Designing a nanobody against a universal stress protein

The target was a universal stress protein from Pseudomonadota: MADKKPDSPSHEPPRGPILVPVDFSAHSEAALLLASDFADGLGCKLAVLHVVHDPQNMPGYYARMAGKKTLTRMADIAGEMLDEFMAKVQKRHPERHALHKAEVLLVKGIPVTRILQVVEKEKASMVVMGSKGATGLRHLLLGSVAEQVLGLAKLPVTIVKEQPKY

The starting nanobody, numbered sequentially along its chain, was: QVQLQESGGGLVQAGGSLRLSCAASGRPIIFLTTGWYRQAPGKERELVATISNLGDINYADSVRGRFTIARDNAKNTVYLQMNSLNPEDTAVYYCNAIANYYFEGERPQYWGQGTQVTVSS

In silico complex, binder last:
């Protein structure tokens, strides 16, 4: 069979996607835009992730009995917010190819835990995420999710600050 | 949570036209991939037409040129205009909507109850 005439060996395996955790903030939007530039430049895919928190105030058994319906509603609301966030960013940036082909993922749980699990499951090549500016402490600190991901991840992590538009 | 309600089905003579409507509630259809499937007695449900959240339209070969899918964002409604109907178009037509994200590995999907279209010769 006459395939393309490859060198031997034939080609590199595809680079894994860039994973972008978002929380619908301006800094997560900035992270998404930078990640889309990286993905377009590297020829890899983009995966956008939102982690919806479980209700923190519900008692254990009672949360399970009543919370199935409540958790479904929270996931529906988060899905709506994720759709709106993506549509808004995509509409403003029609030229960003990876952004428009992004795989969009919603999971529930603890953000740090689920981000690291999705990195493994998707075989991500990089995480690009926003930092959080603390209210009243703008000269300080990564948000706790970004800080923990940096400490625990075993792949490149890019932290994007809330800054001027590109 | 999305709920879909079809209307506009009925009996029509071959060569005639019908317009199906699917009113959606719960979410704006501009964030969903929406469309129409049909199932004739004893056959599997098959795709008729879809319109993506970005406006991309796809038709089954058997209906291309005769059917037109459209949406009215203000009414949160998807339409299927069916022209030049023939008896082979007889089926239950179902409205479908699919989220454009994966929740825990699966895309949320929603179905209407269906509306009967019967084309007599």
């Amino acid at each position: 069979m006459a395939d393309k005439k490859p060198d031997s060996p034939s080609h590199e395996p595809p680079r894994g996607p860039i994973l972008v955790p978002v929380d619908f903030s301006a800094h997560s939007e900035a992270a998404l835009l930078l990640a889309s530039d990286f993905a377009d430049g590297l020829g890899c895919k983009l995966a956008v992730l939102h982690v919806v928190h479980d209700p923190q105030n519900m008692p254990g058994y009672y949360a399970r009995m009543a919370g199935k319906k409540t958790l479904t509603r929270m996931a529906d609301i988060a899905g709506e917010m994720l759709d709106e966030f993506m549509a808004k960013v995509q509409k403003r940036h029609p030229e960003r190819h990876a952004l428009h082909k992004a795989e969009v993922l919603l999971v529930k749980g603890i953000p740090v835990t689920r981000i690291l699990q999705v990195v493994e499951k998707e075989k991500a090549s990089m995480v690009v995420m926003g930092s959080k500016g603390a209210t009243g402490l703008r000269h300080l600190l990564l948000g706790s999710v970004a800080e923990q991901v940096l400490g625990l991840a075993k792949l490149p992590v890019t932290i994007v600050k809330e800054q001027p538009k590109y | 949570q999305v709920q879909l309600q079809e209307s506009g089905g009925g009996l029509v003579q071959a060569g005639g036209s019908l317009r199906l409507s699917c009113a959606a509630s719960g979410r704006p259809i501009i964030f969903l991939t929406t469309g129409w499937y049909r199932q004739a007695p004893g056959k599997e449900r098959e795709l008729v037409a879809t319109i993506s959240n970005l406006g991309d339209i796809n038709y089954a070969d058997s209906v291309r040129g005769r059917f037109t899918i459209a949406r009215d964002n203000a009414k949160n409604t998807v339409y299927l205009q069916m022209n030049s109907l023939n008896p082979e178009d007889t089926a239950v037509y179902y409205c479908n909507a699919i989220a454009n994200y994966y929740f825990e590995g699966e895309r949320p999907q929603y179905w209407g109850q269906g509306t009967q279209v019967t084309v007599s010769s």

All structures and binding effects described here were predicted by a model, and none was measured in an experiment.

Step 1. Changing R27Y and F31N in CDR1, with E104L in CDR3, was predicted to be very harmful. In the parent, R27 lay against target E80 and formed a salt bridge with D83, while F31 covered D83, E84 and A87 on the same helix. Binder E104 reached a target strand, hydrogen bonding to the backbone at L106 and K108, and also paired with target R114. The variant could not be placed reliably. It had given up both charges and an aromatic ring, but which loss mattered most was unclear.

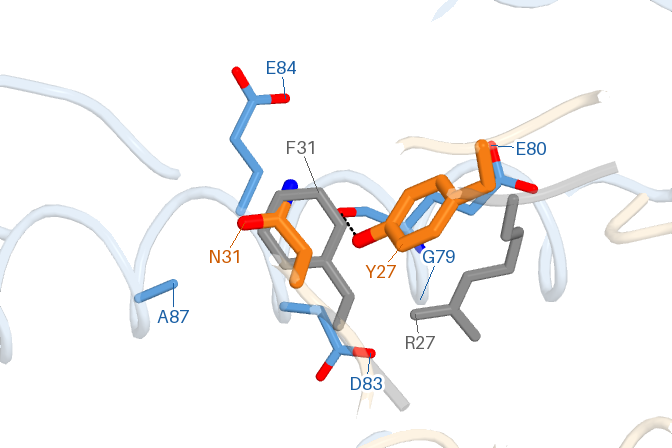
R27Y and F31N near target G79, E80, D83, E84 and A87, with old side chains in gray, new ones in orange and target residues in blue. Only one of the repeated predictions is pictured each time, with dashes for its possible hydrogen bonds; the description keeps to bonds found in a majority of the models.

Step 2. With G26A in CDR1 and N100E and Y110G in CDR3, computed binding went down sharply. Binder G26 had only grazed target E80, N100 had brushed D83 and V104, and Y110 had no consistent contact. No trustworthy pose emerged for the variant. A glutamate near the acidic D83 may have been repelled, although adding or removing a glycine could also have disturbed the loops.

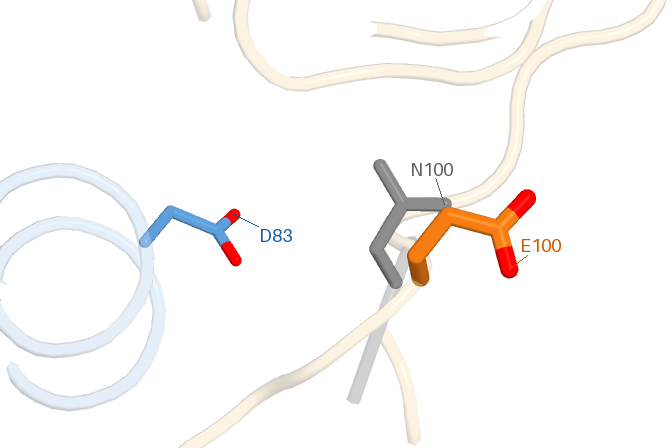
N100E near target D83, with the variant laid onto the parent's pose.

Step 3. Y101L, alone in CDR3, was computed to be strongly unfavorable. The tyrosine had spanned target G79 and D83 on the helix and V104 and L106 on the strand. Leucine kept only V104, and binder R27 also lost its contact with E80. A glycine leaves room on a helix surface for a flat ring, and the shorter, branched leucine apparently could not fill that space.

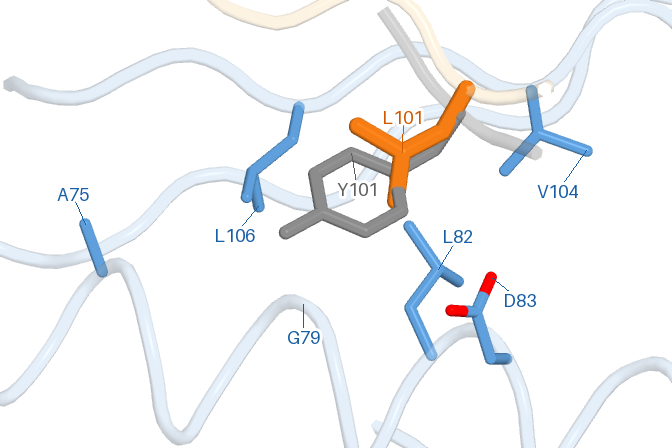
Y101L among target A75, G79, L82, D83, V104 and L106.

Step 4. The combination of F31Y, Y101L and F103V was far inferior to the parent by the score, and its position on the target was uncertain. Besides shrinking binder Y101, it added a hydroxyl to the CDR1 ring lying on the helix and shortened F103, which had rested on target A75 and L106. Y101L had already done badly alone, so the result said little about the other two changes.

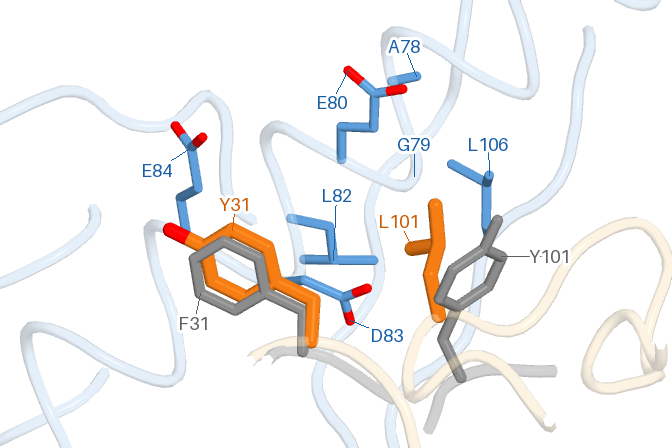
Y101L and F31Y near target G79, E80, D83, E84 and L106, with the variant laid onto the parent's pose.

Step 5. Y102K in CDR3 was predicted to be beneficial, and the variant became the parent. The tyrosine had lain over target E103 and L105 while its backbone hydrogen bonded to V104 and L106, much as neighboring strands pair in a sheet. Lysine preserved all of this and added a salt bridge to E103. Its long hydrocarbon stem could evidently stand in for the ring, with the new charge pair the likely source of the gain.

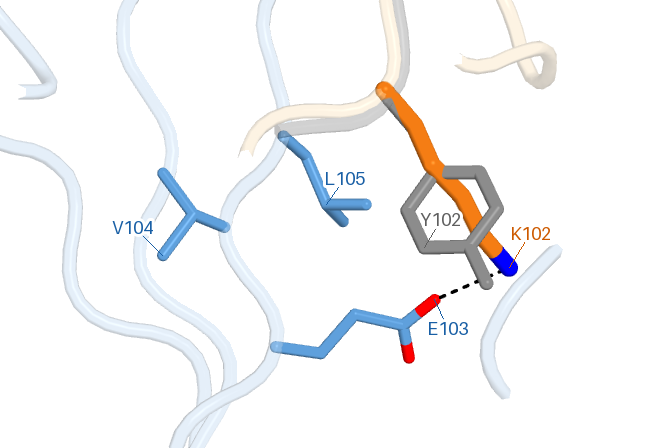
Y102K beside target E103, V104 and L105.

Step 6. G105W in CDR3 was predicted to be neutral and was not kept. The glycine had hardly reached target K121, whereas tryptophan touched L105, V107, V118 and K121 and hydrogen bonded to E122. These added contacts did not explain the flat result. Perhaps losing glycine's backbone freedom offset them.

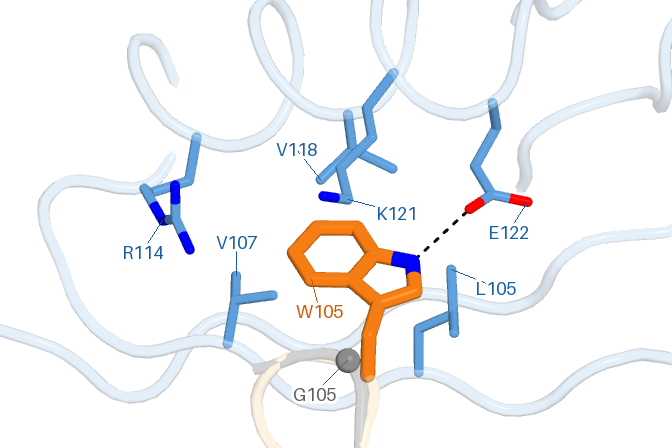
G105W among target L105, V107, R114, V118, K121 and E122.

Step 7. Computed binding fell steeply with F103D, E104K and G105P, consecutive changes in CDR3, and the model found no convincing placement. Aspartate replaced the ring that had contacted target A75 and L106, lysine reversed the charge that had paired with target R114, and proline stiffened the backbone next door. Any of these could have upset the loop's fit along the strand.

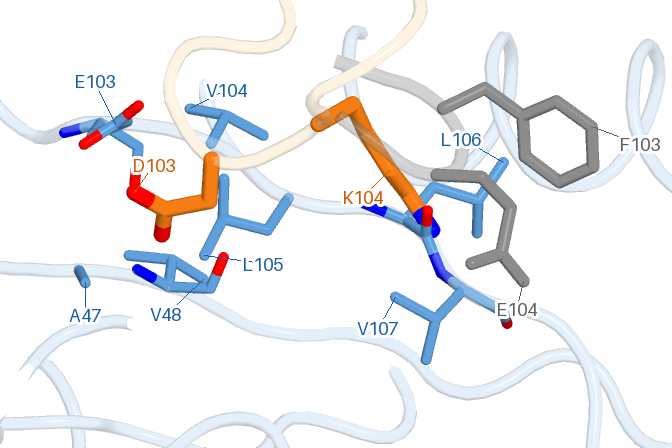
E104K and F103D near target E103, V104, L105, L106 and V107, with the variant laid onto the parent's pose.

Step 8. N100D by itself was predicted to be deleterious. The binder's asparagine had made light contact with target D83 and V104, and aspartate held on to neither. Since the two side chains are nearly the same shape, repulsion from D83 was the simplest explanation, and it would also fit the glutamate in step 2.

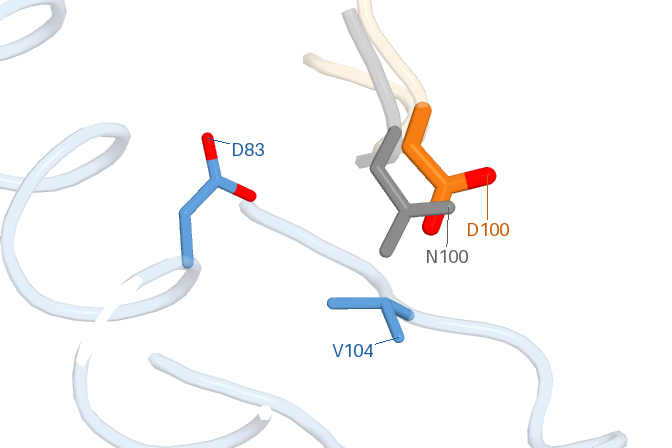
N100D near target D83 and V104.

Step 9. Together, R27Y, P28D and E104F were computed to be highly unfavorable. Binder Y27 still lay against target E80, but offered D83 a hydrogen bond in place of a salt bridge. D28, like the proline before it, made no lasting contact. Binder F104 only skimmed target L106 and K108, losing the glutamate's hydrogen bonds and its pairing with R114. New backbone hydrogen bonds from binder N100 and Y101 to D83 did not compensate. As in step 1, positions 27 and 104 had lost their charges together, so their roles could not be separated.

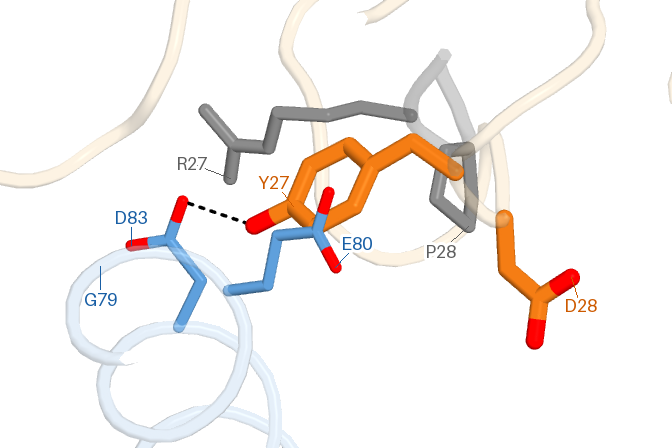
R27Y and P28D near target G79, E80 and D83.

Step 10. A variant carrying P28R, N100F and Y101K was much inferior by the score. Its contacts looked reasonable: binder R28 gained a salt bridge to target E84, F100 leaned on V104, and F103 reached K108. Binder K101 touched target G79, L82, V104 and L106 and paired with D83. The contacts did not account for the drop, though losing the ring at 101 was a plausible cause after step 3.

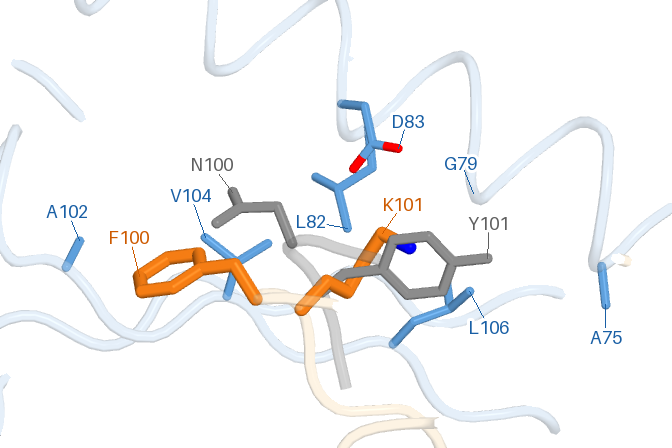
Y101K and N100F near target A75, G79, L82, D83, V104 and L106.

Step 11. Computed binding went up with I98K, N100M and F103R in CDR3, and all three were carried forward. Position 98 had no regular contact before or after. Where asparagine had made only glancing contact, M100 settled against target M86, A87 and V104, a nonpolar patch suited to methionine, and its backbone hydrogen bonded to D83. Binder R103 kept the contact with target A75 and traded L106 for a salt bridge to D76. CDR2 joined in as well, with N53 hydrogen bonding to target Q90 and L54 touching Q90 and H100. Meanwhile, binder F31 lost its contact with D83, and binder E104 lost its backbone bond to L106 and its contact with V107. No single change could be given the credit.

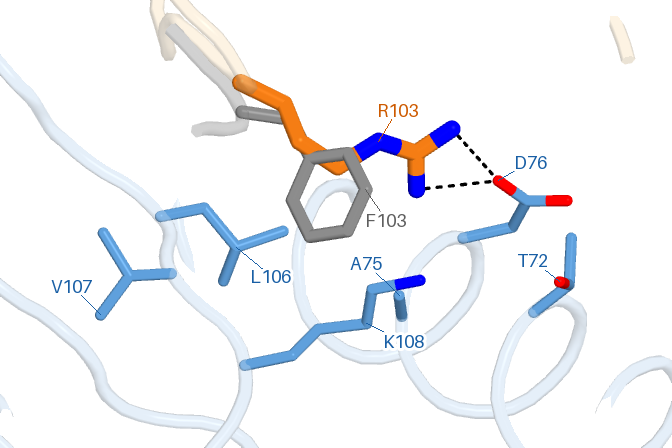
F103R near target T72, A75, D76, L106, V107 and K108.

Step 12. A99S, M100S and K102Y in CDR3 were jointly predicted to be very deleterious. Binder position 99 lost its faint contact with target D83, and the small S100 left M86 and A87 and scarcely reached V104. The restored Y102 lacked the salt bridge to target E103 and no longer made the backbone bonds to V104 and L106. The pose shifted, and the backbone bonds from binder positions 100 and 101 to D83 disappeared. Tyrosine had paired with the strand in the starting design, so the reversion alone probably did not explain such a broad loss.

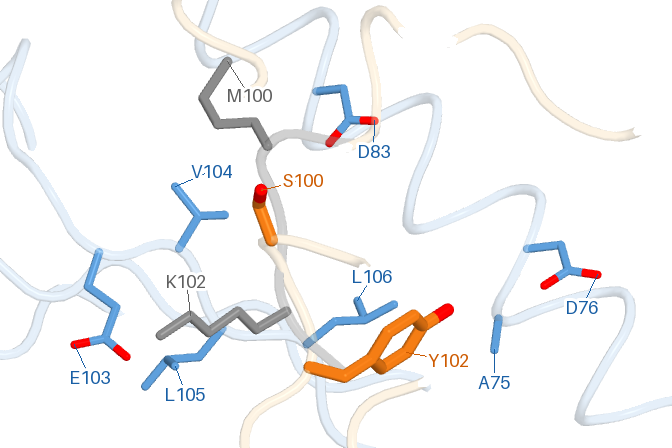
K102Y and M100S near target D83, E103, V104, L105 and L106.

Step 13. I30A in CDR1 was predicted to be helpful and joined the parent. Isoleucine and alanine both only grazed target A87, but the neighboring binder F31 regained its contact with D83. The benefit may therefore have been indirect, with the smaller side chain letting the ring settle onto the helix.

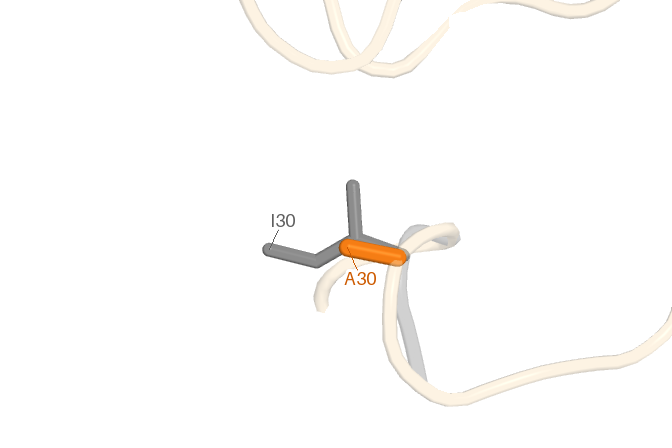
I30A, with no target residue close enough to be drawn.

Step 14. M100L was predicted to be harmless but no improvement, so methionine stayed. Leucine kept the backbone bond to target D83 and rested on D83 and A87, without methionine's reach to M86, Q90 and V104. Binder Y101 picked up a contact with target L82. The position seemed to accept either flexible or branched aliphatic bulk.

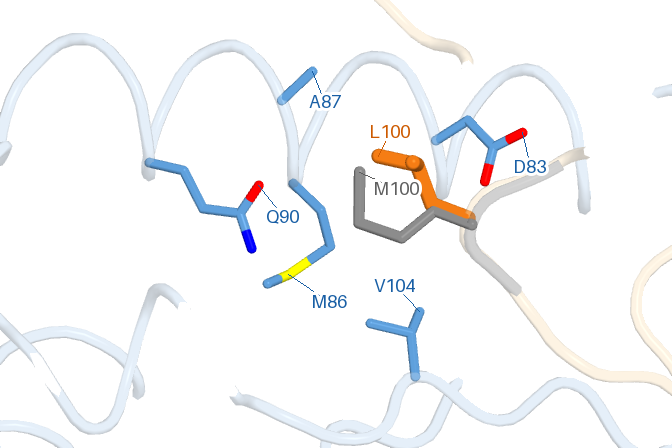
M100L among target D83, M86, A87, Q90 and V104.

Step 15. Y101R sent computed binding down a long way. Arginine kept tyrosine's contacts with target G79, D83 and L106 and its backbone bond to D83, and added a salt bridge to D83 and a hydrogen bond to the G79 backbone. Binder R103 also gained L106. However, position 101 lost target V104, and binder F31 again lost D83. With leucine and lysine, this suggested that the ring's fit between helix and strand mattered more than a complementary charge.

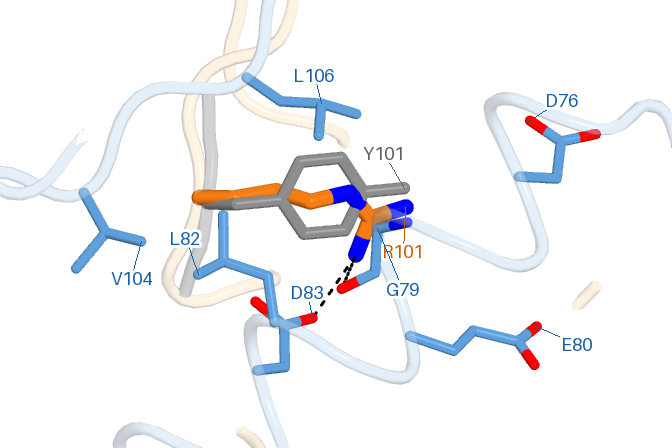
Y101R near target D76, G79, E80, L82, D83, V104 and L106.

The best design overall came from step 13 and carried I30A, I98K, N100M, Y102K and F103R. It was far superior to the start by the score, with a confidently predicted interface.

Its sequence was: QVQLQESGGGLVQAGGSLRLSCAASGRPIAFLTTGWYRQAPGKERELVATISNLGDINYADSVRGRFTIARDNAKNTVYLQMNSLNPEDTAVYYCNAKAMYKREGERPQYWGQGTQVTVSS

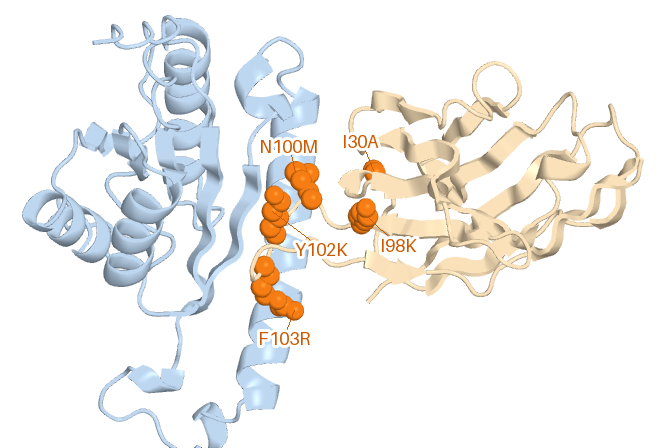
The whole final complex, with the target in pale blue, the binder in pale orange and side chains that differ from the start as orange spheres.

The predictions favor a binder that holds the target's helix around D83 and the adjacent strand together, mainly through CDR3. Binder position 101 did best as tyrosine, spanning target G79, D83, V104 and L106. Position 100 suited methionine or leucine near target A87, with its backbone bonded to D83. Position 102 favored lysine, reaching target E103 while its backbone paired with V104 and L106.

Around that core, the best model had binder R27 paired with target D83 and binder R103 with target D76, although neither arginine was tested in isolation. Binder F31 lay along the helix, apparently helped by a small residue at 30, and binder N53 and L54 met target Q90.

The predictions argue against an acidic residue at binder position 100 and against replacing Y101, even with a positive charge. Variants that replaced R27 and E104 alongside other changes also fared poorly. Extra contacts were no guarantee: tryptophan at binder position 105 touched much more of the target without improving predicted binding.